# A nanobody against a mannose-6-phosphate isomerase type II C-terminal domain-containing protein

The surface covered by this nanobody was built largely from β-strands, with nearby loops at its edges, and it mixed hydrophobic side chains with charged ones. It belonged to a mannose-6-phosphate isomerase type II C-terminal domain-containing protein, possibly just one domain of it. All structures and changes in binding described here were computed, and none was measured.

Target sequence: MTPFKRNIETFTVERPWGRFEQFTQNEVTTVKLHFIEPNKSLSLQYHNHRDELWHIVSGYPILTIGENKINAKPGDEFMIAKLEKHRIEAKDDVVQLLEISYDNNFDEEDIIRIEDKYGRA

Starting nanobody: QVQLVESGGGLVQAGGSLRLSCAASGRTSILMKMGWFRQAPGKEREFVAAILRIFGTTYYADSVKGRFTISRDNAKNTVYLQMNSLKPEDTAVYYCAAAKYGISDTGESDFDYWGQGTQVTVSS

The predicted pose of the binder on its target:
């Protein structure tokens, strides 16, 4: 059973000068920007203790989430629950992926690699 | 485990306005995209508009751009379609749809959950 996804409150506020988009408020998070070189990928992996919000900043990657493969593009967004397997693979373009991890006690070693092109699985 | 219930359909004269609502219930935390399709008698169901959950990015069919506006109230898990400058060709059953992934693709197969539809009739 896939664990219950976190109810993330993000929003856009219009202002006379433009707008802002808010991703978090008073939540313990770890934020990363990944730069994935052409024809490279992250491992197929999952985490025991964190949910992740993925936002595609640039590039046209192929995502694996659970059993589904998805062709993504800039502006696409995904919620990845803990225990849910996932991978992102760059095609011909560099991919920039914004990752917001929701975990009160983030641990970089909380990773189970199922498939890894670089011999770390 | 996700239910979508549309409301706000009805009869309106050409040039008029109507606002549709779609309330989501159940396991709504998995929904990353909500939107609207419509089906006129004898035609294929076609995309109308969609909005992504996190950043509120919106997508519209060319036939409704500038006339329809999609918006979302995340606290109520409700999406709205404001339809202005209505034309007889907007007459259709309007279906709320929702998806687990927040991708910009807007085909029927890109949506996982569907409402039962609400009739919109635009008279000349």
């Amino acid at each position: 059973m896939t664990p219950f996804k976190r109810n993330i409150e993000t929003f856009t506020v219009e202002r006379p000068w433009g707008r802002f988009e808010q991703f978090t408020q008073n939540e313990v998070t770890t934020v990363k920007l990944h730069f994935i070189e052409p024809n490279k990928s992250l491992s197929l992996q999952y985490h025991n203790h964190r949910d992740e919000l993925w936002h595609i900043v640039s590039g046209y990657p192929i995502l694996t989430i659970g059993e589904n493969k998805i062709n993504a593009k800039p502006g696409d967004e995904f919620m990845i629950a803990k225990l849910e397997k996932h991978r992102i693979e760059a095609k011909d373009d560099v991919v920039q992926l914004l990752e917001i991890s929701y975990d009160n006690n983030f641990d970089e070693e909380d990773i189970i690699r199922i498939e890894d092109k670089y011999g770390r699985a | 485990q996700v239910q979508l219930v549309e409301s706000g359909g009805g009869l309106v004269q050409a040039g008029g306005s109507l606002r549709l609502s779609c309330a989501a219930s159940g396991r709504t935390s998995i929904l990353m995209k909500m939107g609207w399709f419509r089906q006129a008698p004898g035609k294929e169901r076609e995309f109308v508009a969609a909005i992504l959950r996190i950043f509120g990015t919106t997508y519209y069919a060319d036939s409704v751009k500038g006339r329809f506006t999609i918006s979302r109230d995340n606290a109520k898990n409700t999406v709205y379609l404001q339809m202005n400058s209505l034309k007889p060709e907007d007459t259709a059953v309007y279906y709320c749809a929702a998806a687990k992934y927040g991708i910009s693709d807007t085909g029927e197969s890109d949506f996982d959950y569907w409402g039962q539809g609400t009739q919109v009739t635009v008279s000349s």

Numbering runs sequentially along each chain rather than following an antibody scheme. At the start, the nanobody's three binding loops, CDR1, CDR2 and CDR3, converged on the target strand around E77 and F78. Each step mutated the nanobody's working design, the best so far, and was compared with it.

## Step 1: I54→L

In CDR2, I54 packed against target T10, L53 and E77, and its backbone hydrogen-bonded to T10 and E77. The I54→L change was predicted to help binding, and it entered the working design.

Leucine kept that packing and also reached target F23, although only the E77 hydrogen bond remained. Elsewhere, nanobody N74 bonded to the target's T10 backbone. Moving the side-chain branch one carbon outward probably suited this hydrophobic patch.

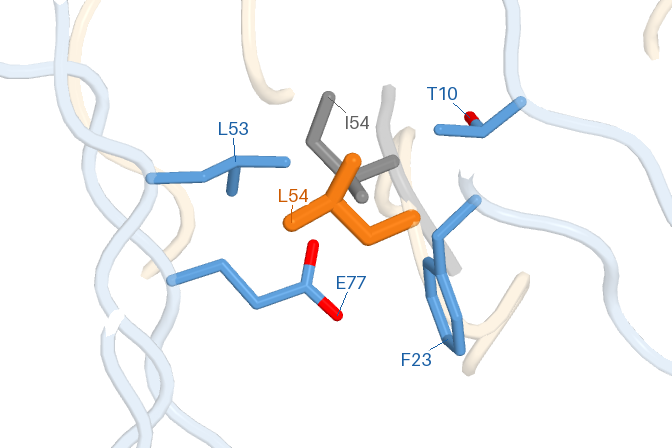
I54→L beside target T10, F23, L53 and E77, with the old side chain gray, the new one orange and target residues blue. In every panel, a dashed line is a polar contact in that particular model; some don't hold up in repeat predictions, and the text doesn't count them.

## Step 2: M32→I and D105→K

M32 in CDR1 lay against target E77, F78 and M79, while D105 in CDR3 formed a salt bridge with target K73. Predicted affinity declined steeply, and the pair was dropped.

No reliable bound structure emerged. Lysine would have put like charges together at K73, and isoleucine lacks methionine's flexible reach, so either could have been responsible.

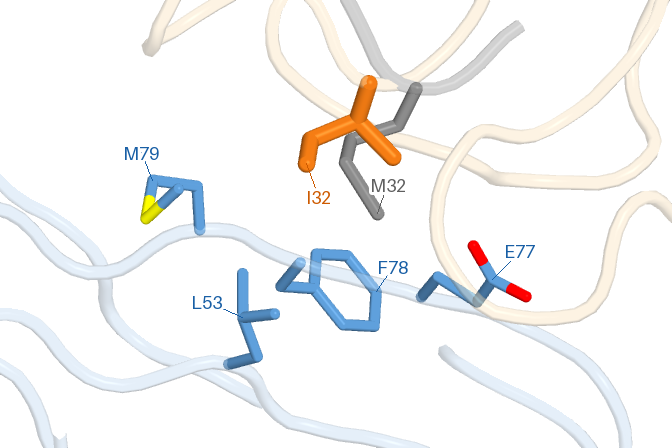
M32→I with target L53, E77, F78 and M79.

## Step 3: S29→F and S104→P

S29 in CDR1 only grazed target R6, N7 and M79. S104 in CDR3 hydrogen-bonded to target K73 and, through its backbone, to D76. For this variant, the predicted strength of binding shrank sharply, and it was set aside.

The nanobody could not be placed with confidence. Proline has neither a hydroxyl nor a backbone NH, so it may have broken serine's bonds, though the bulky phenylalanine could also have interfered.

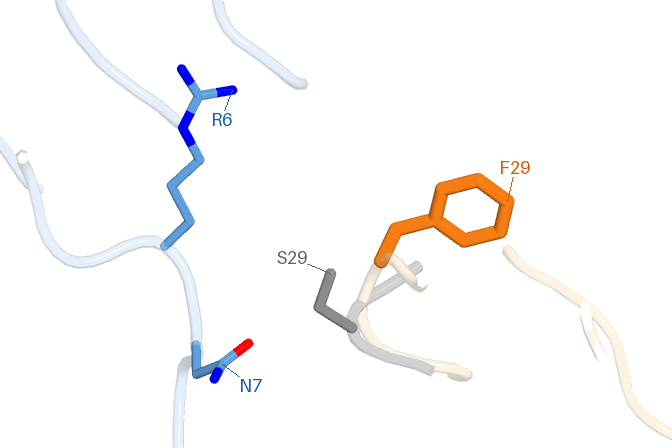
S29→F near target R6 and N7, with the variant laid onto the earlier design's pose.

## Step 4: T57→R and I103→T

T57 in CDR2 had no consistent target contact, and I103 in CDR3 packed against target D76 and F78. Our model estimated that the pair boosted binding, and both were carried forward.

R57 formed salt bridges with target E21 and E77 and bonded to the G75 backbone, despite lying near the positively charged R19. T103 preserved the earlier packing, while nanobody F55 shifted from target H55 toward T10 and F11. The new charge pairing was a plausible source of the gain, but neither mutation was tested alone.

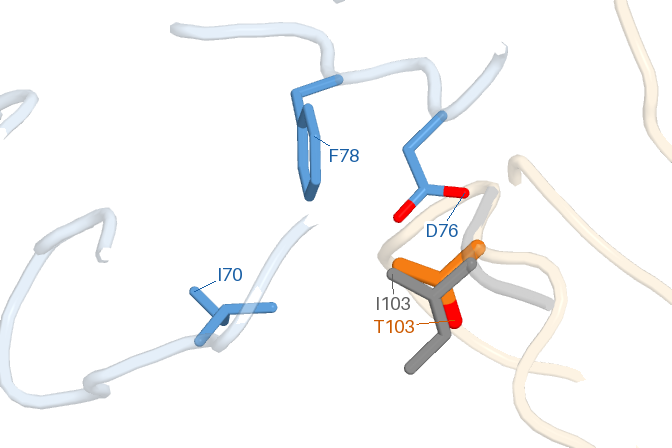
I103→T with target I70, D76 and F78.

## Step 5: L54→F and Y101→H

L54 rested on target T10, L53 and E77. Y101 in CDR3 packed against target I65, N68, I70 and F78 and hydrogen-bonded to N68. All told, the variant was expected to bind more weakly, so it was not kept.

F54 extended to target I8 and M79, but nanobody F55 lost touch with target F11 and Q22. The smaller H101 gave up I65 and the hydrogen bond. Those losses may have outweighed the broader packing at position 54.

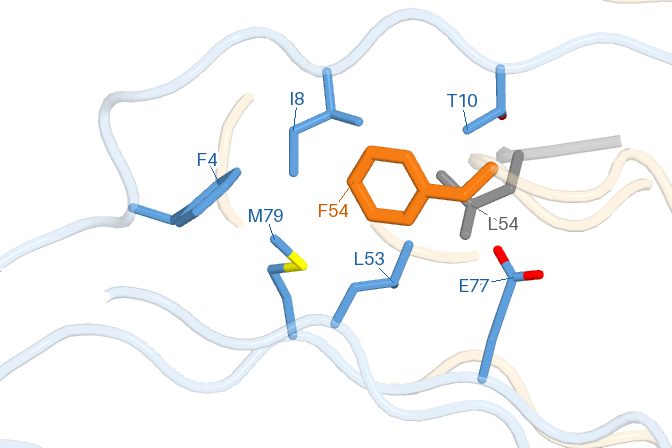
L54→F among target F4, I8, T10, L53, E77 and M79.

## Step 6: R27→E and T103→S

R27 in CDR1 brushed target P3, and T103 sat against target D76 and F78. Relative to the working design, the pair probably bound worse, according to the prediction, and was discarded.

E27 found no steady partner, while S103 left F78 and only skimmed target K73 and D76. Threonine's methyl group may have supplied useful packing, although the charge reversal at position 27 could also have mattered.

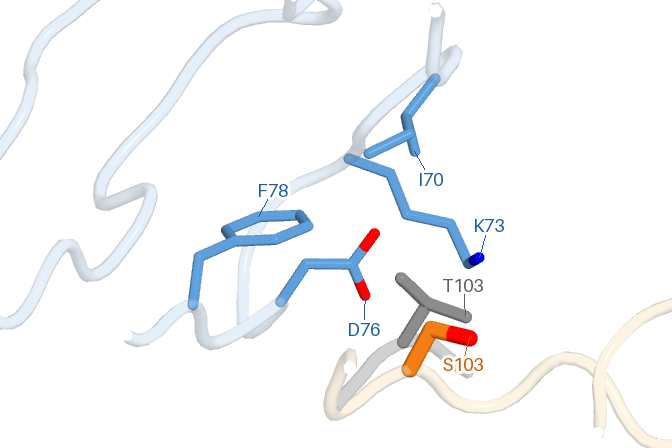
T103→S with target I70, K73, D76 and F78.

## Step 7: R53→Y and T103→D

R53 in CDR2 packed against target M79, and T103 against target D76 and F78. The change was predicted to hurt binding badly, and neither mutation was retained.

There was no dependable complex to inspect. Aspartate would have brought negative charge beside target D76, a likely repulsion, but a poor fit for tyrosine could not be excluded.

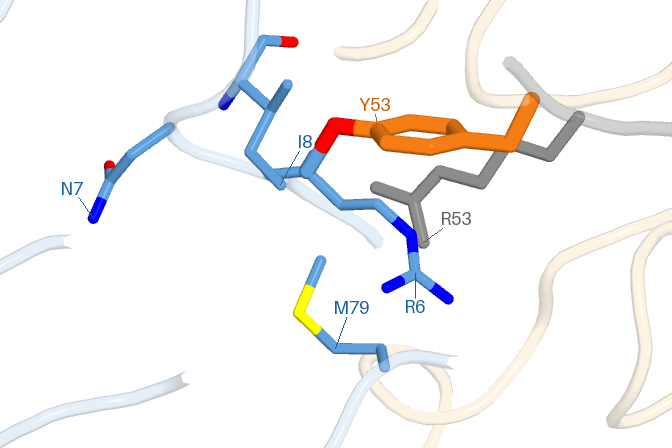
R53→Y near target R6, N7, I8 and M79.

## Step 8: S29→D and K100→L

S29 lightly touched target F4 and M79, as did CDR3's K100 with target N68. Predicted affinity improved, and both mutations joined the working design.

D29 made only glancing contact with target P3, F4 and M79, and L100 had no consistent partner. These contacts did not explain the gain.

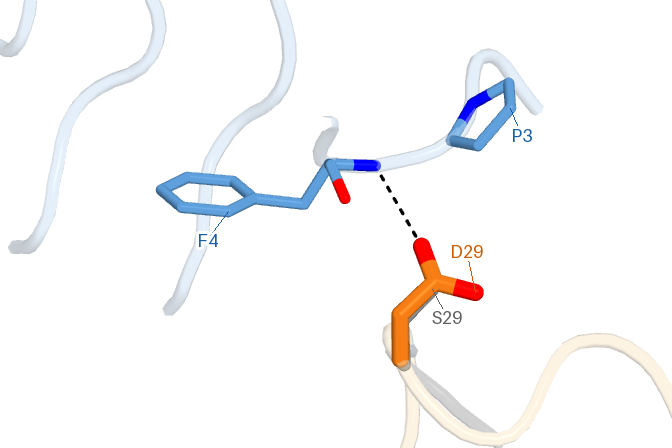
S29→D beside target P3 and F4.

## Step 9: I30→R and R53→V

I30 in CDR1 just reached target P3, while R53 now only skimmed target N7, I8 and M79. For this variant, the computed strength of binding grew, and it became the working design.

R30 packed against target M1 and F4, hydrogen-bonded to the T2 and M79 backbones, and formed a salt bridge with E84. V53 had no steady contact. Arginine's long stem and charged tip probably helped by linking the target's N-terminus to the main site, although valine's share was unknown.

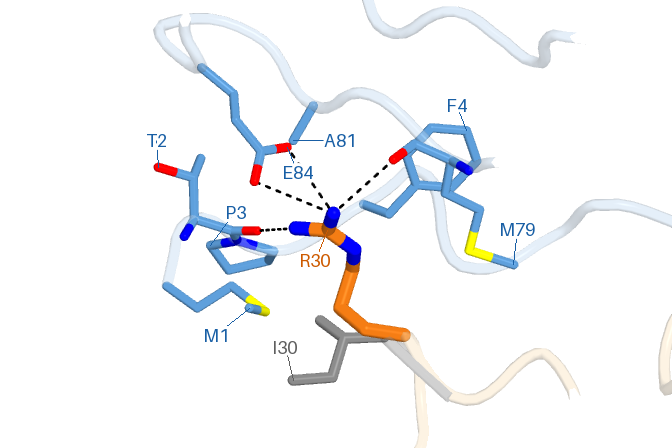
I30→R among target M1, T2, P3, F4, M79, A81 and E84.

## Step 10: G102→N and S104→Y

In CDR3, G102 made a backbone-to-backbone hydrogen bond with target E77, and the S104 backbone bonded to target D76. Our model estimated that the pair greatly diminished binding, so it was rejected.

No trustworthy binding arrangement was found. Backbone pairing requires a close approach, which either larger side chain might have obstructed.

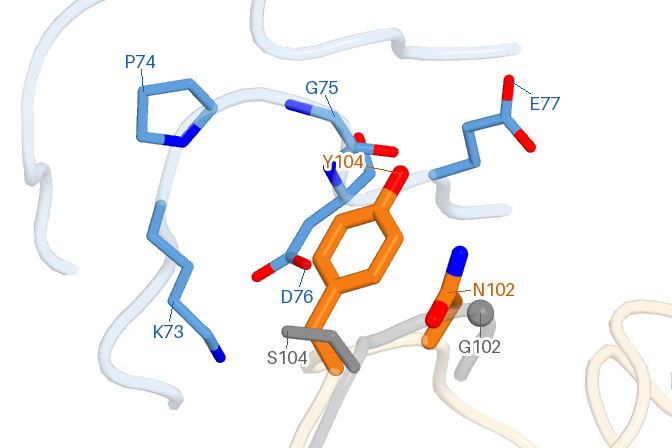
G102→N and S104→Y by target K73, P74, G75, D76 and E77, with the variant laid onto the earlier design's pose.

## Step 11: L54→K and T103→K

L54 packed against target T10, L53 and E77, with a backbone bond to T10, and T103 contacted target D76 and F78. All told, the variant was predicted to bind far more weakly, and it was dropped.

Its position on the target was uncertain. Although both sites had acidic neighbors, burying a long, charged lysine in either may have cost more than a salt bridge could repay.

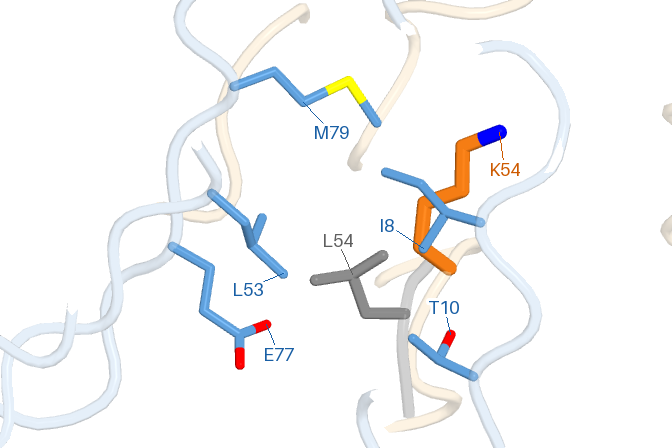
L54→K near target I8, T10, L53, E77 and M79, with the variant laid onto the earlier design's pose.

## Step 12: R30→I and R57→T

These mutations restored the starting residues. R30 engaged target M1, T2, F4, M79 and E84, while R57 bonded to target E21 and G75. Against the working design, modelled binding was probably worse, so both arginines stayed.

I30 had no stable contact and T57 scarcely reached target E21. Nanobody D29 also lost a hydrogen bond it had acquired to the target's F4 backbone. This supported the value of the arginines as a pair, without separating their contributions.

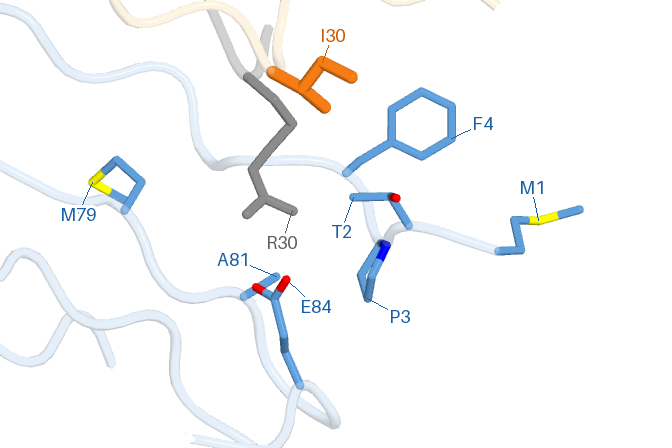
R30→I with target M1, T2, P3, F4, M79, A81 and E84.

## Step 13: Y101→S and T103→V

Y101 hydrogen-bonded to target N68 and packed against I70 and F78, while T103 lay on target D76 and F78. The change was predicted to hurt binding and was not adopted.

V103 preserved threonine's packing, but S101 retained only target F78. Losing tyrosine's reach seemed the likelier cause, consistent with step 5, though both steps included another mutation.

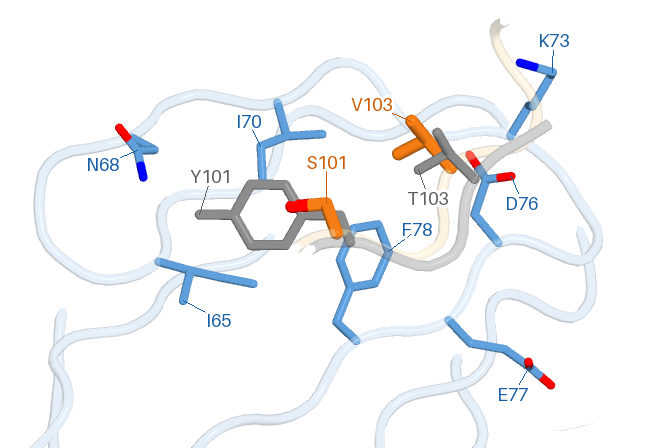
Y101→S and T103→V with target I65, N68, I70, K73, D76, E77 and F78.

## Step 14: T106→V

T106 in CDR3 had no regular contact with the target. Predicted affinity stayed about level, and the working design kept threonine.

Valine made no steady contact either. Exchanging a hydroxyl for a methyl group probably mattered little away from the interface.

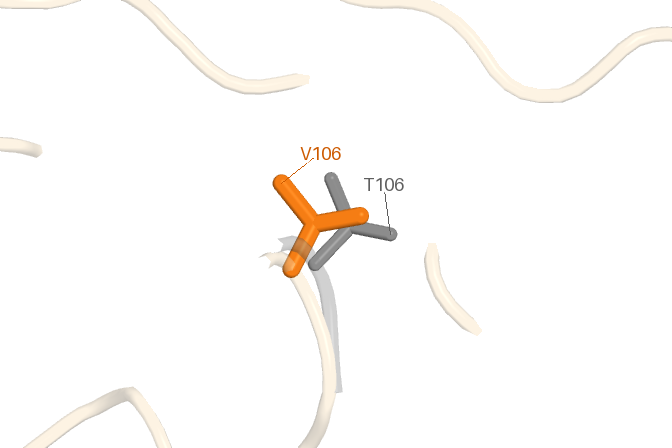
T106→V, with no target residue close enough to be drawn.

## Step 15: R27→F and F55→Y

R27 by now hydrogen-bonded to the target's M1 backbone. F55 in CDR2 packed among target T10, F11, E21, Q22, F23 and E77, with a backbone bond to T12. For this variant, the predicted strength of binding fell steeply, and it was discarded.

F27 lost the M1 bond, Y55 lost target F11 and Q22, and nanobody L54 slipped off target E77. The added hydroxyl may have disturbed a snug fit, but removing arginine could also have contributed.

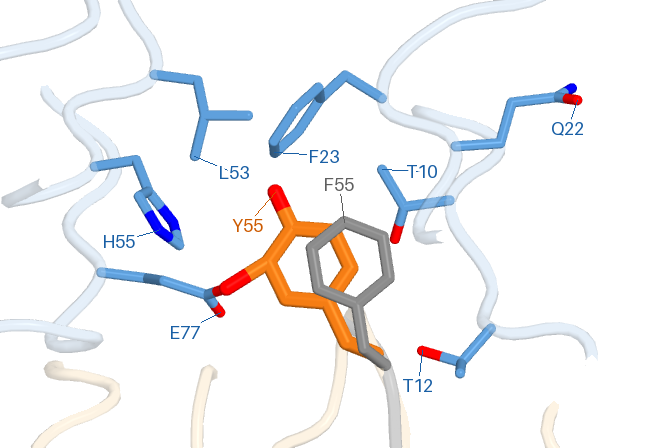
F55→Y among target T10, T12, Q22, F23, L53, H55 and E77.

## Step 16: D29→Y and G102→S

D29 hydrogen-bonded to the target's F4 backbone, and G102 paired with the target's E77 backbone. Our model estimated that the mutations severely diminished binding, and neither was kept.

No credible complex emerged. As in step 10, replacing glycine may have crowded the backbone pairing. However, an aromatic at position 29 had also accompanied the loss in step 3, so both remained suspects.

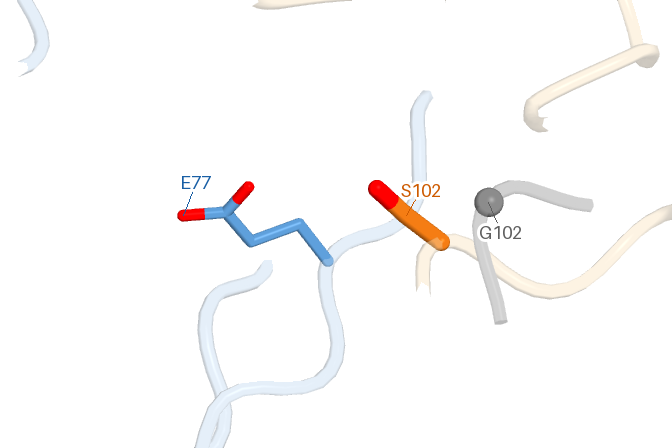
G102→S beside target E77.

## The resulting design

The best design came from step 9 and carried S29→D, I30→R, R53→V, I54→L, T57→R, K100→L and I103→T. It was predicted to bind far better than the starting nanobody, with moderate confidence in the modelled interface.

Final nanobody: QVQLVESGGGLVQAGGSLRLSCAASGRTDRLMKMGWFRQAPGKEREFVAAILVLFGRTYYADSVKGRFTISRDNAKNTVYLQMNSLKPEDTAVYYCAAALYGTSDTGESDFDYWGQGTQVTVSS

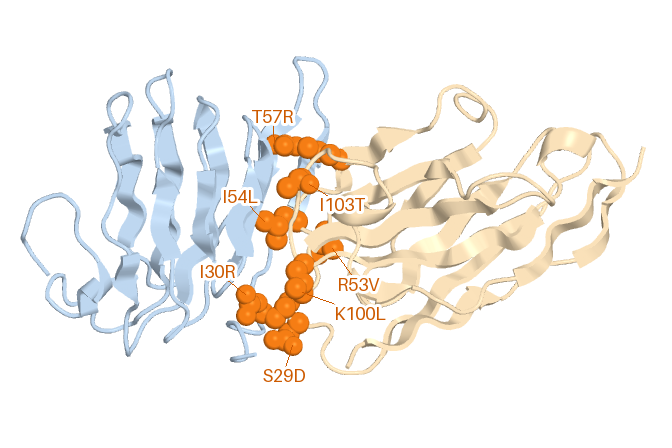
The whole final complex, with the target pale blue, the nanobody pale orange and side chains that differ from the start as orange spheres.

## What this target wanted from a binder

The predictions favored a compact CDR3 against the target's D76–F78 strand. Nanobody G102 and S104 supplied backbone bonds, while the small, branched T103 packed against it. On either side, Y101 reached target N68, I70 and F78, and acidic D105 paired with target K73.

They also favored uncharged, hydrophobic packing: nanobody M32 over target E77–M79, leucine at 54 against target T10 and L53, and phenylalanine at 55 beside target F11 and F23. Around the rim, arginines at 30 and 57 met target E84 and E21, while nanobody R27 and D29 bonded to the target's N-terminal backbone.

The changes to avoid, by these predictions, were charge at nanobody positions 54 or 103, lysine at 105, any side chain at 102, proline or bulk at 104, smaller residues at 101, aromatics at 29 and tyrosine at 55. Each was tested alongside another mutation, so these cautions remained inferences.